# A nanobody against acylphosphatase

Our target is acylphosphatase from the Parcubacteria group: MRKRVKIRVFGRVQGVFFRTNAKTLAQELALSGWVRNKPDGSVGIEVEGDVTALSQFFDWCKQGTRYAKVERIESQEIPCEYSKDFCIL

Our starting nanobody, numbered sequentially along its chain, is: QVQLQESGGGLVQPGGSLRLSCAASGSTSGINLYGWYRQAPGKQRELVAAITSGGYPVYADSVKGRFTISRDNAKNTVYLQMNSLKPEDTAVYYCTALDLYYGARYWGQGTQVTVSS

Structure prediction before any mutation:
Amino acid sequence: MRKRVKIRVFGRVQGVFFRTNAKTLAQELALSGWVRNKPDGSVGIEVEGDVTALSQFFDWCKQGTRYAKVERIESQEIPCEYSKDFCIL
Amino acid sequence: QVQLQESGGGLVQPGGSLRLSCAASGSTSGINLYGWYRQAPGKQRELVAAITSGGYPVYADSVKGRFTISRDNAKNTVYLQMNSLKPEDTAVYYCTALDLYYGARYWGQGTQVTVSS
């Protein structure tokens, strides 16, 4: 089953390799979408693919990288775009 | 540090089967995902299959239905069962491990798989 999810990650999550590792994991899980830093210090993500792969990706977002401190995550299902690649914006 | 050792490559006729193994050693408890990449001469390295620590497999479209990735967590070993092999599967197959907490990716040395008459 294919879904698309909008995720917002709050905490000390910029400048800690969060986006680079998110892209790496998304590509390995055959997920598409994008990740970017937001002006308020959070990381914004849209990620699309198989629901089980999305669950694995979301679980990693809760942990983050060694240098990250993930304090809160917001998520929302959104319509699929049937995108093919995962990019850092 | 994680070390990866591949085995099981070789020469096989079209339609044949091989099973690749990748034994992982070192600090393996933090690995998020293991995988197999392959690289044919003159081509870019491409993902073949991956498996998460929870056992969720992912396959490239070109191998779906023919290859099966699995892991034995107790032995820290990942397997790639390759059935119905085609000449287009000829490549060096690399085991990889991904630790997203430390931002590290590890590679094995590669094992040659050759499918020809």

Every structure and binding outcome here is computed; nothing is measured.

## CDR2 and the aromatic contacts

We begin with T52A in CDR2, where threonine packs against target Gln56 and hydrogen-bonds to it. Carrying T52A, the binder is predicted to bind about as well as the starting design, which remains our best so far, the incumbent. Alanine still touches Gln56, and binder Gly54 gains a backbone hydrogen bond there, perhaps compensating. Binder Tyr56 loses its bond to target Asp50.

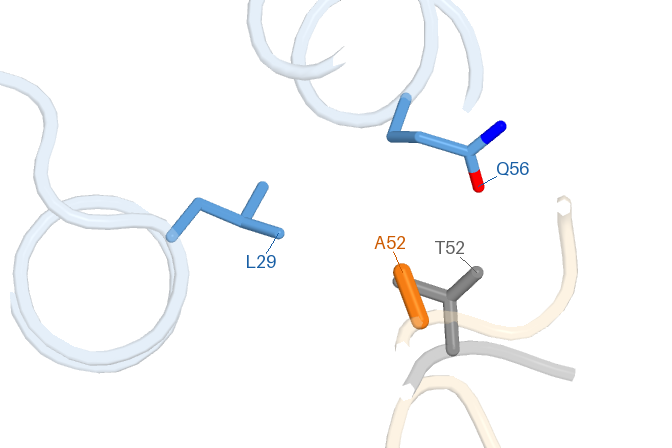
T52A beside target Leu29 and Gln56, with the old side chain gray, the new one orange and target residues blue. Only one of the repeated predictions is pictured each time, with dashes for its possible hydrogen bonds; the text goes by what most predictions agree on, which may be fewer bonds.

Next come L33K, Y56L and G103E. In CDR1, Leu33 touches target Glu28; Tyr56 lies against target Leu29, Thr52 and Ala53 and bonds to Asp50; in CDR3, Gly103 grazes target Asn21. Together, these mutations appear to strongly disfavor predicted binding. No reliable pose emerges, so we cannot separate the new charges from the lost ring.

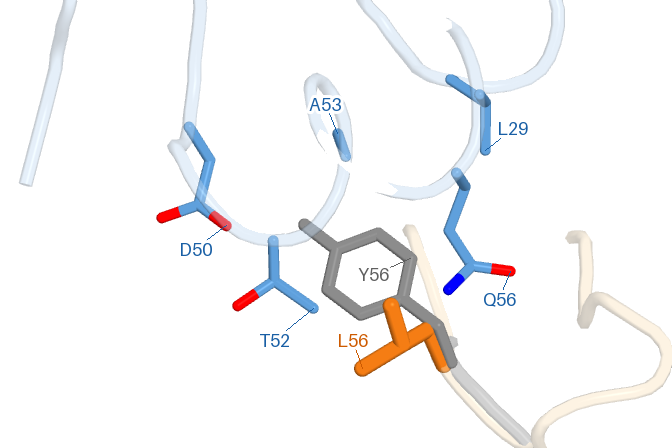
Y56L, overlaid on the earlier pose, with target Leu29, Asp50 and Ala53.

Now take Y101F in CDR3. The tyrosine rests on target Gln63, Thr65 and Arg66, with a backbone-to-backbone hydrogen bond to Arg66. Predicted affinity reads essentially flat, and the incumbent stays. Phenylalanine keeps all these contacts, suggesting the hydroxyl is dispensable.

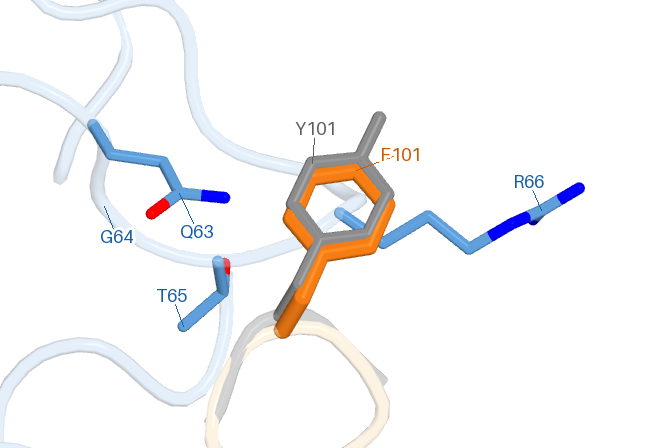
Y101F beside target Gln63, Thr65 and Arg66.

P57I replaces a CDR2 proline with no lasting target contact. Carrying it, the binder is about unchanged in predicted binding, so proline stays. Isoleucine makes no lasting contact either, although binder Leu98 now reaches target Glu28.

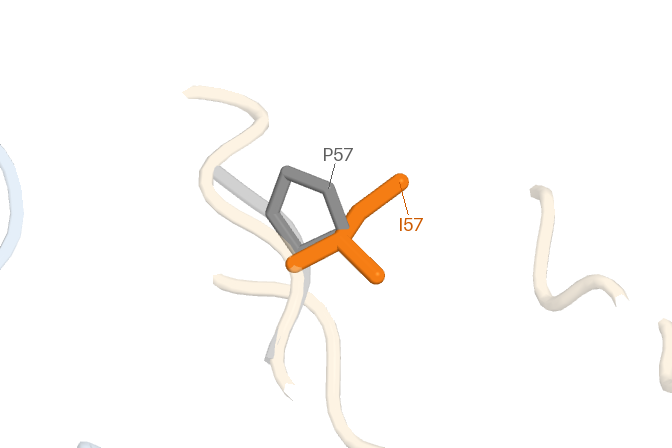
P57I, with no target residue near enough to draw.

## CDR3 and the target helix around Asn21

G103S adds a small side chain where glycine only brushes target Asn21. On its own, it appears to favor binding in the prediction, and this becomes our incumbent. Serine hydrogen-bonds to Asn21, so the likely gain is a short polar group finding a partner already within reach.

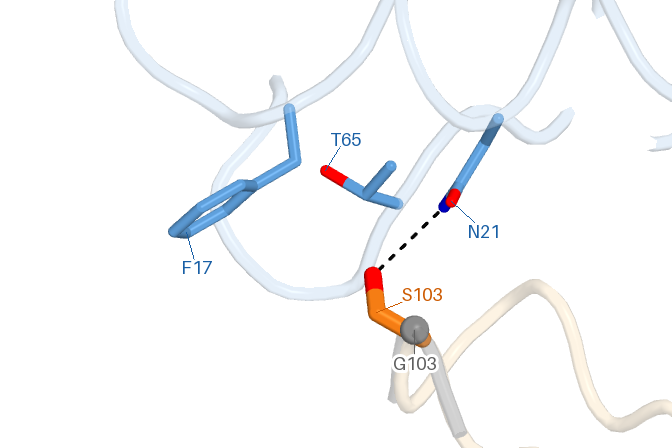
G103S beside target Phe17, Asn21 and Thr65.

The next step combines Y56W, S103N and R105A. Tyr56 covers the target's Leu29 patch, Ser103 bonds to target Asn21, and CDR3's Arg105 forms a salt bridge with target Glu28. Predicted affinity goes sharply down, with no dependable pose. Crowding by larger side chains or loss of the charge pair could be responsible.

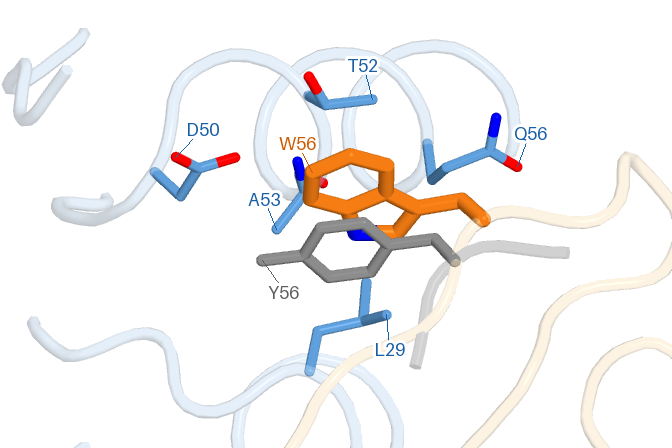
Y56W beside target Leu29, Asp50 and Ala53.

Consider Y56F, Y101G and S103G, which alter the binder's contacts with target Asp50, the Gln63–Arg66 loop and Asn21, respectively. Carrying these, the binder is predicted to bind less well than the incumbent. Phe56 still packs but no longer bonds to Asp50, and Gly101 keeps only its backbone bond. Binder positions 100 and 103 both lose their bonds to Asn21. A new bond from binder Tyr102 to Arg66 apparently cannot compensate.

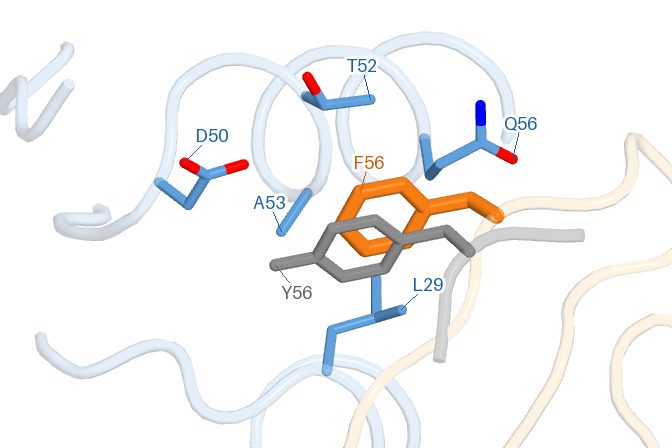
Y56F beside target Leu29, Asp50 and Gln56.

Now we have L33F, L100V and Y101N. Leu33 touches target Glu28, and Tyr101 the target loop. Leu100, in CDR3, nestles against target Asn21, Leu25 and Trp60, with a backbone bond to Asn21. As a group, the mutations appear to strongly disfavor modelled binding. No pose is trustworthy; reduced hydrophobic packing at neighboring CDR3 positions is one possible cause.

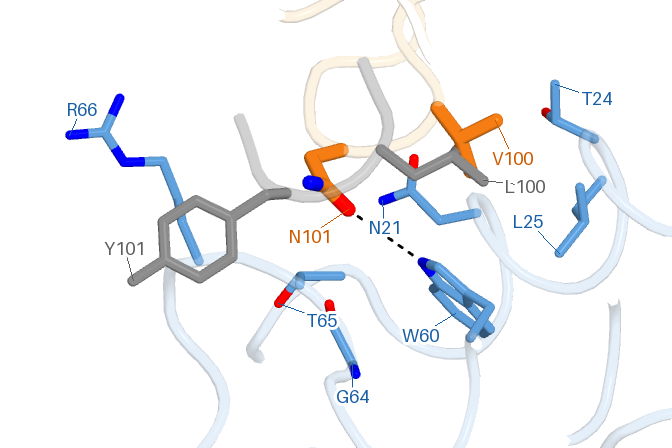
L100V and Y101N with target Asn21, Leu25, Trp60 and Arg66.

L98N, L100T and Y101D put polar side chains where CDR3 meets target Thr24, Leu25, Trp60 and the Arg66 loop. Predicted affinity falls steeply, and the binder cannot be placed with confidence. Polar groups are costly to pull out of water, and this surface may offer little in return.

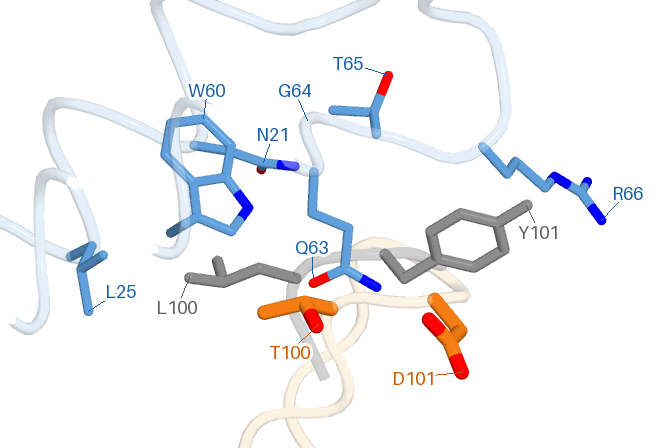
L100T and Y101D, overlaid on the earlier pose, with target Leu25, Trp60 and Arg66.

R105S replaces the arginine paired with target Glu28. Carrying it, the binder is impaired in predicted binding, so the G103S design remains the incumbent. Serine holds no stable contact, presumably because it has neither the reach nor the charge to engage the glutamate.

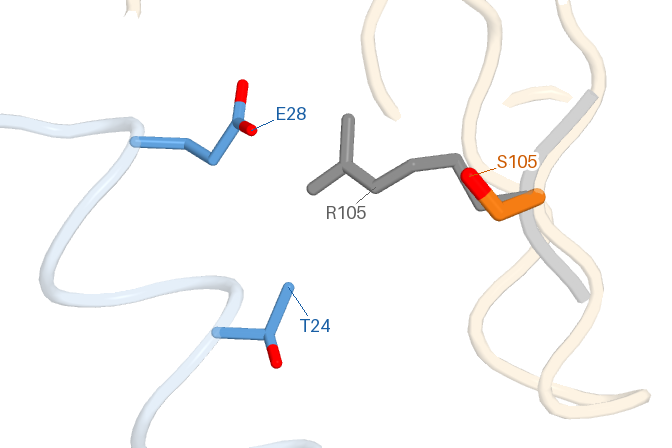
R105S beside target Thr24 and Glu28.

## CDR2 and the target's Arg66 loop

This step brings together T52A, P57I and Y101F. Binder Thr52 currently leans on target Gln56, Pro57 has no regular partner, and Tyr101 lies on the target loop. Together they appear to favor predicted binding, and all three enter the incumbent.

Phe101 preserves the loop contacts, while Ala52 only skims target Leu29 and Gln56. Binder Gly54 gains a backbone bond to Gln56, and binder Val58 and Leu98 reach target Ala30 and Glu28, respectively. Tyr56 loses its bond to Asp50. A subtle reseating may explain the gain, but each mutation was neutral alone in the starting design, and we cannot credit any one.

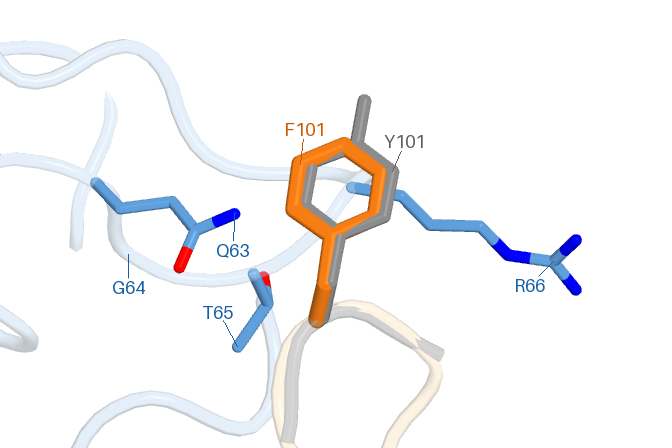
Y101F with target Gln63, Thr65 and Arg66.

Next are Y56L, F101G and S103N, at binder residues touching the target's Leu29 patch, Arg66 loop and Asn21. Predicted affinity drops far below the incumbent's, without a credible pose. Removing both rings may leave too little packing surface.

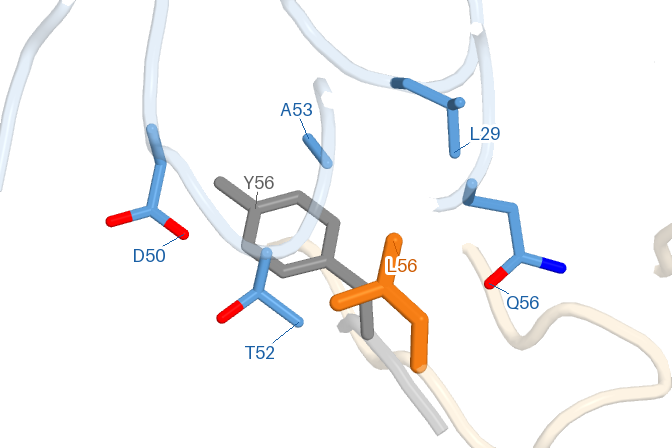
Y56L beside target Leu29, Asp50 and Ala53.

G55H changes a CDR2 glycine that lightly touches target Gln56. Carrying it, the binder is expected to bind more weakly. Histidine touches Gln56 just as lightly, so the contacts don't explain this; perhaps the loop needs glycine's backbone freedom.

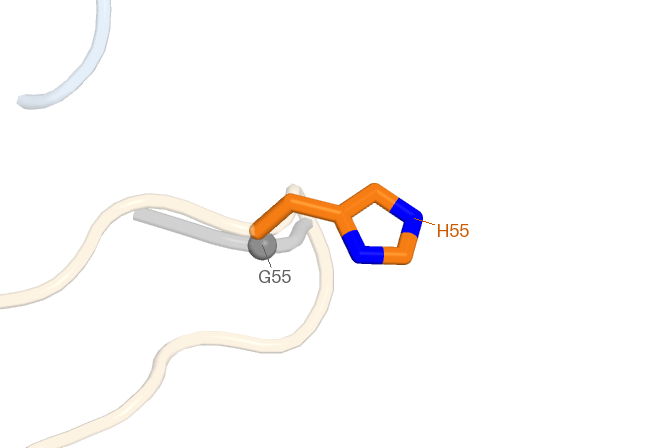
G55H, with no target residue near enough to draw.

Now take Y56L, L98G and F101Y. Tyr56 sits on the target's Leu29 patch, Leu98 on target Thr24 and Glu28, and Phe101 on the target loop. This combination appears to strongly disfavor computed binding, and no reliable pose results. Since tyrosine served at 101 earlier, suspicion falls on positions 56 and 98.

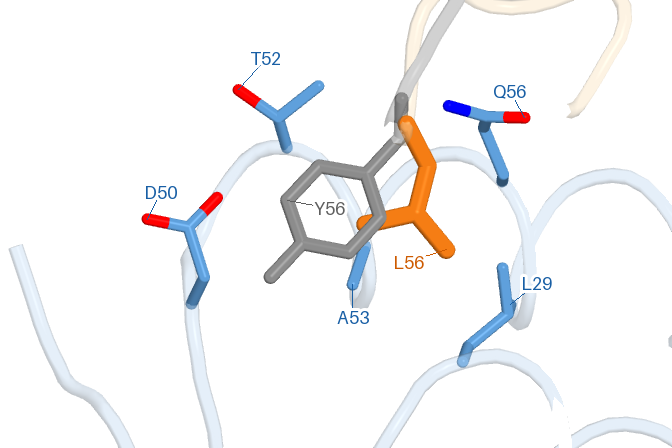
Y56L, overlaid on the earlier pose, with target Leu29, Thr52 and Ala53.

Y56L, F101G and S103G again alter the contacts with the target's Leu29 patch, Arg66 loop and Asn21. Predicted affinity is heavily down, and the pose is uncertain. Recall that the variant with Phe56 and these same glycines kept a pose. That hints that a ring matters at 56, although those binders also differ at 52 and 57.

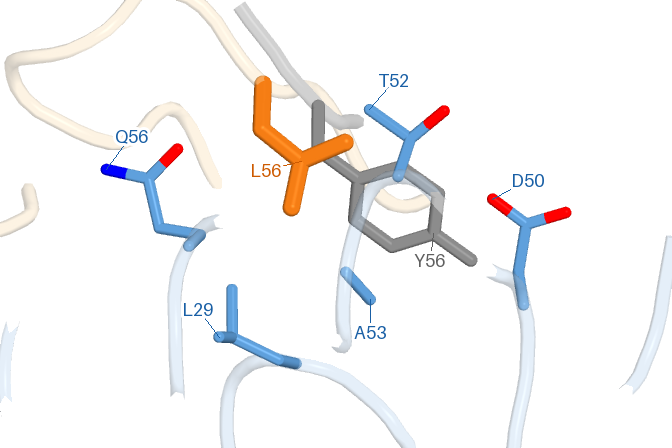
Y56L with target Leu29, Asp50 and Gln56.

F101Q puts a flexible amide in place of the ring on target Gln63, Thr65 and Arg66. Carrying it, the binder has weaker predicted binding than the incumbent. Glutamine keeps its backbone bond and packing with Arg66 but lets go of Gln63 and Thr65. Binder Leu100 gains target Thr24 and loses its bond to Asn21. A broad ring probably spans this loop better.

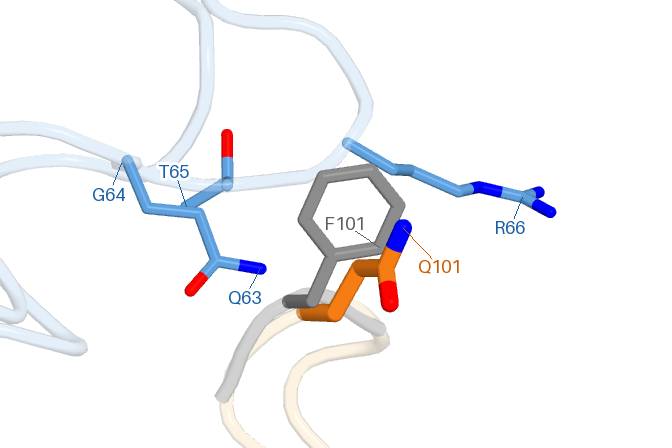
F101Q beside target Gln63, Thr65 and Arg66.

F101Y returns a hydroxyl to that same ring on the target loop. On its own, it appears neutral for predicted binding, and phenylalanine stays. The contacts are unchanged, again suggesting that the ring does the work.

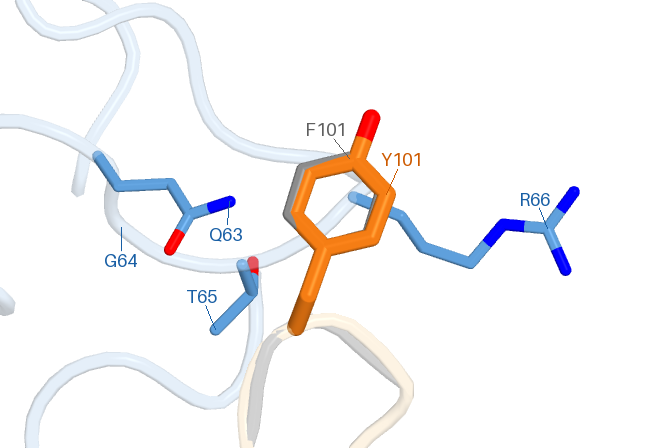
F101Y beside target Gln63, Thr65 and Arg66.

## Around target Trp60

N32M changes a CDR1 asparagine that just grazes target Trp60. Predicted affinity goes down. Methionine does settle against Trp60, but the binder's framework Tyr37 stops packing against target Glu28. The new contact may cost more elsewhere than it earns.

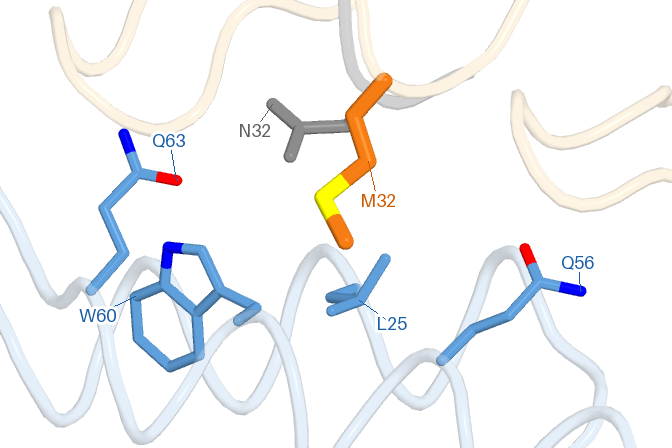
N32M with target Leu25, Gln56, Trp60 and Gln63.

Now consider S53R, L100V and S103D. Ser53 in CDR2 brushes target Gln56, Leu100 meets target Asn21, Leu25 and Trp60, and Ser103 bonds to Asn21. Carrying these, the binder is greatly impaired in predicted binding.

Arg53 still only brushes Gln56. Val100 keeps its packing partners, with its backbone bond now to Trp60. Asp103 bonds to Asn21 and touches target Phe17, while binder Leu98 gains Leu25. These contacts don't account for the loss, though partly burying a new charge might.

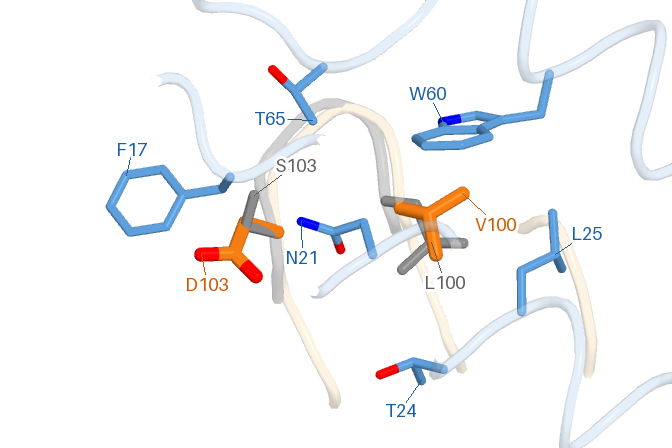
L100V and S103D with target Phe17, Asn21, Leu25 and Trp60.

## The whole interface

Our best design carries T52A, P57I, Y101F and G103S: QVQLQESGGGLVQPGGSLRLSCAASGSTSGINLYGWYRQAPGKQRELVAAIASGGYIVYADSVKGRFTISRDNAKNTVYLQMNSLKPEDTAVYYCTALDLFYSARYWGQGTQVTVSS

It is predicted to bind far better than the start, with moderate confidence in the modelled interface.

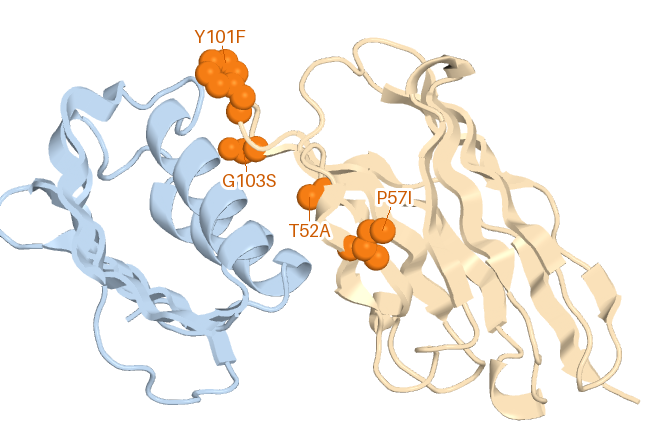
The final complex, with the target pale blue, the binder pale orange and side chains that differ from the start as orange spheres.

So what does this target want? From single mutations, the predictions favor phenylalanine or tyrosine at binder position 101 against the target's Arg66 loop, serine at 103 to bond with target Asn21, and arginine at 105 to pair with target Glu28.

Less directly, since these changed only in combinations, they favor keeping Tyr56 on the target's Leu29 patch, Leu98 against target Thr24 and Glu28, and Leu100 against target Leu25 and Trp60. Ala52 and Ile57 show a predicted benefit only as a set with Phe101.

The predictions argue against histidine at 55, methionine at 32, and shrinking several packing residues or making them polar at once. They favor preserving the rings, the leucines and the salt bridge, with a small polar side chain where a partner is already close.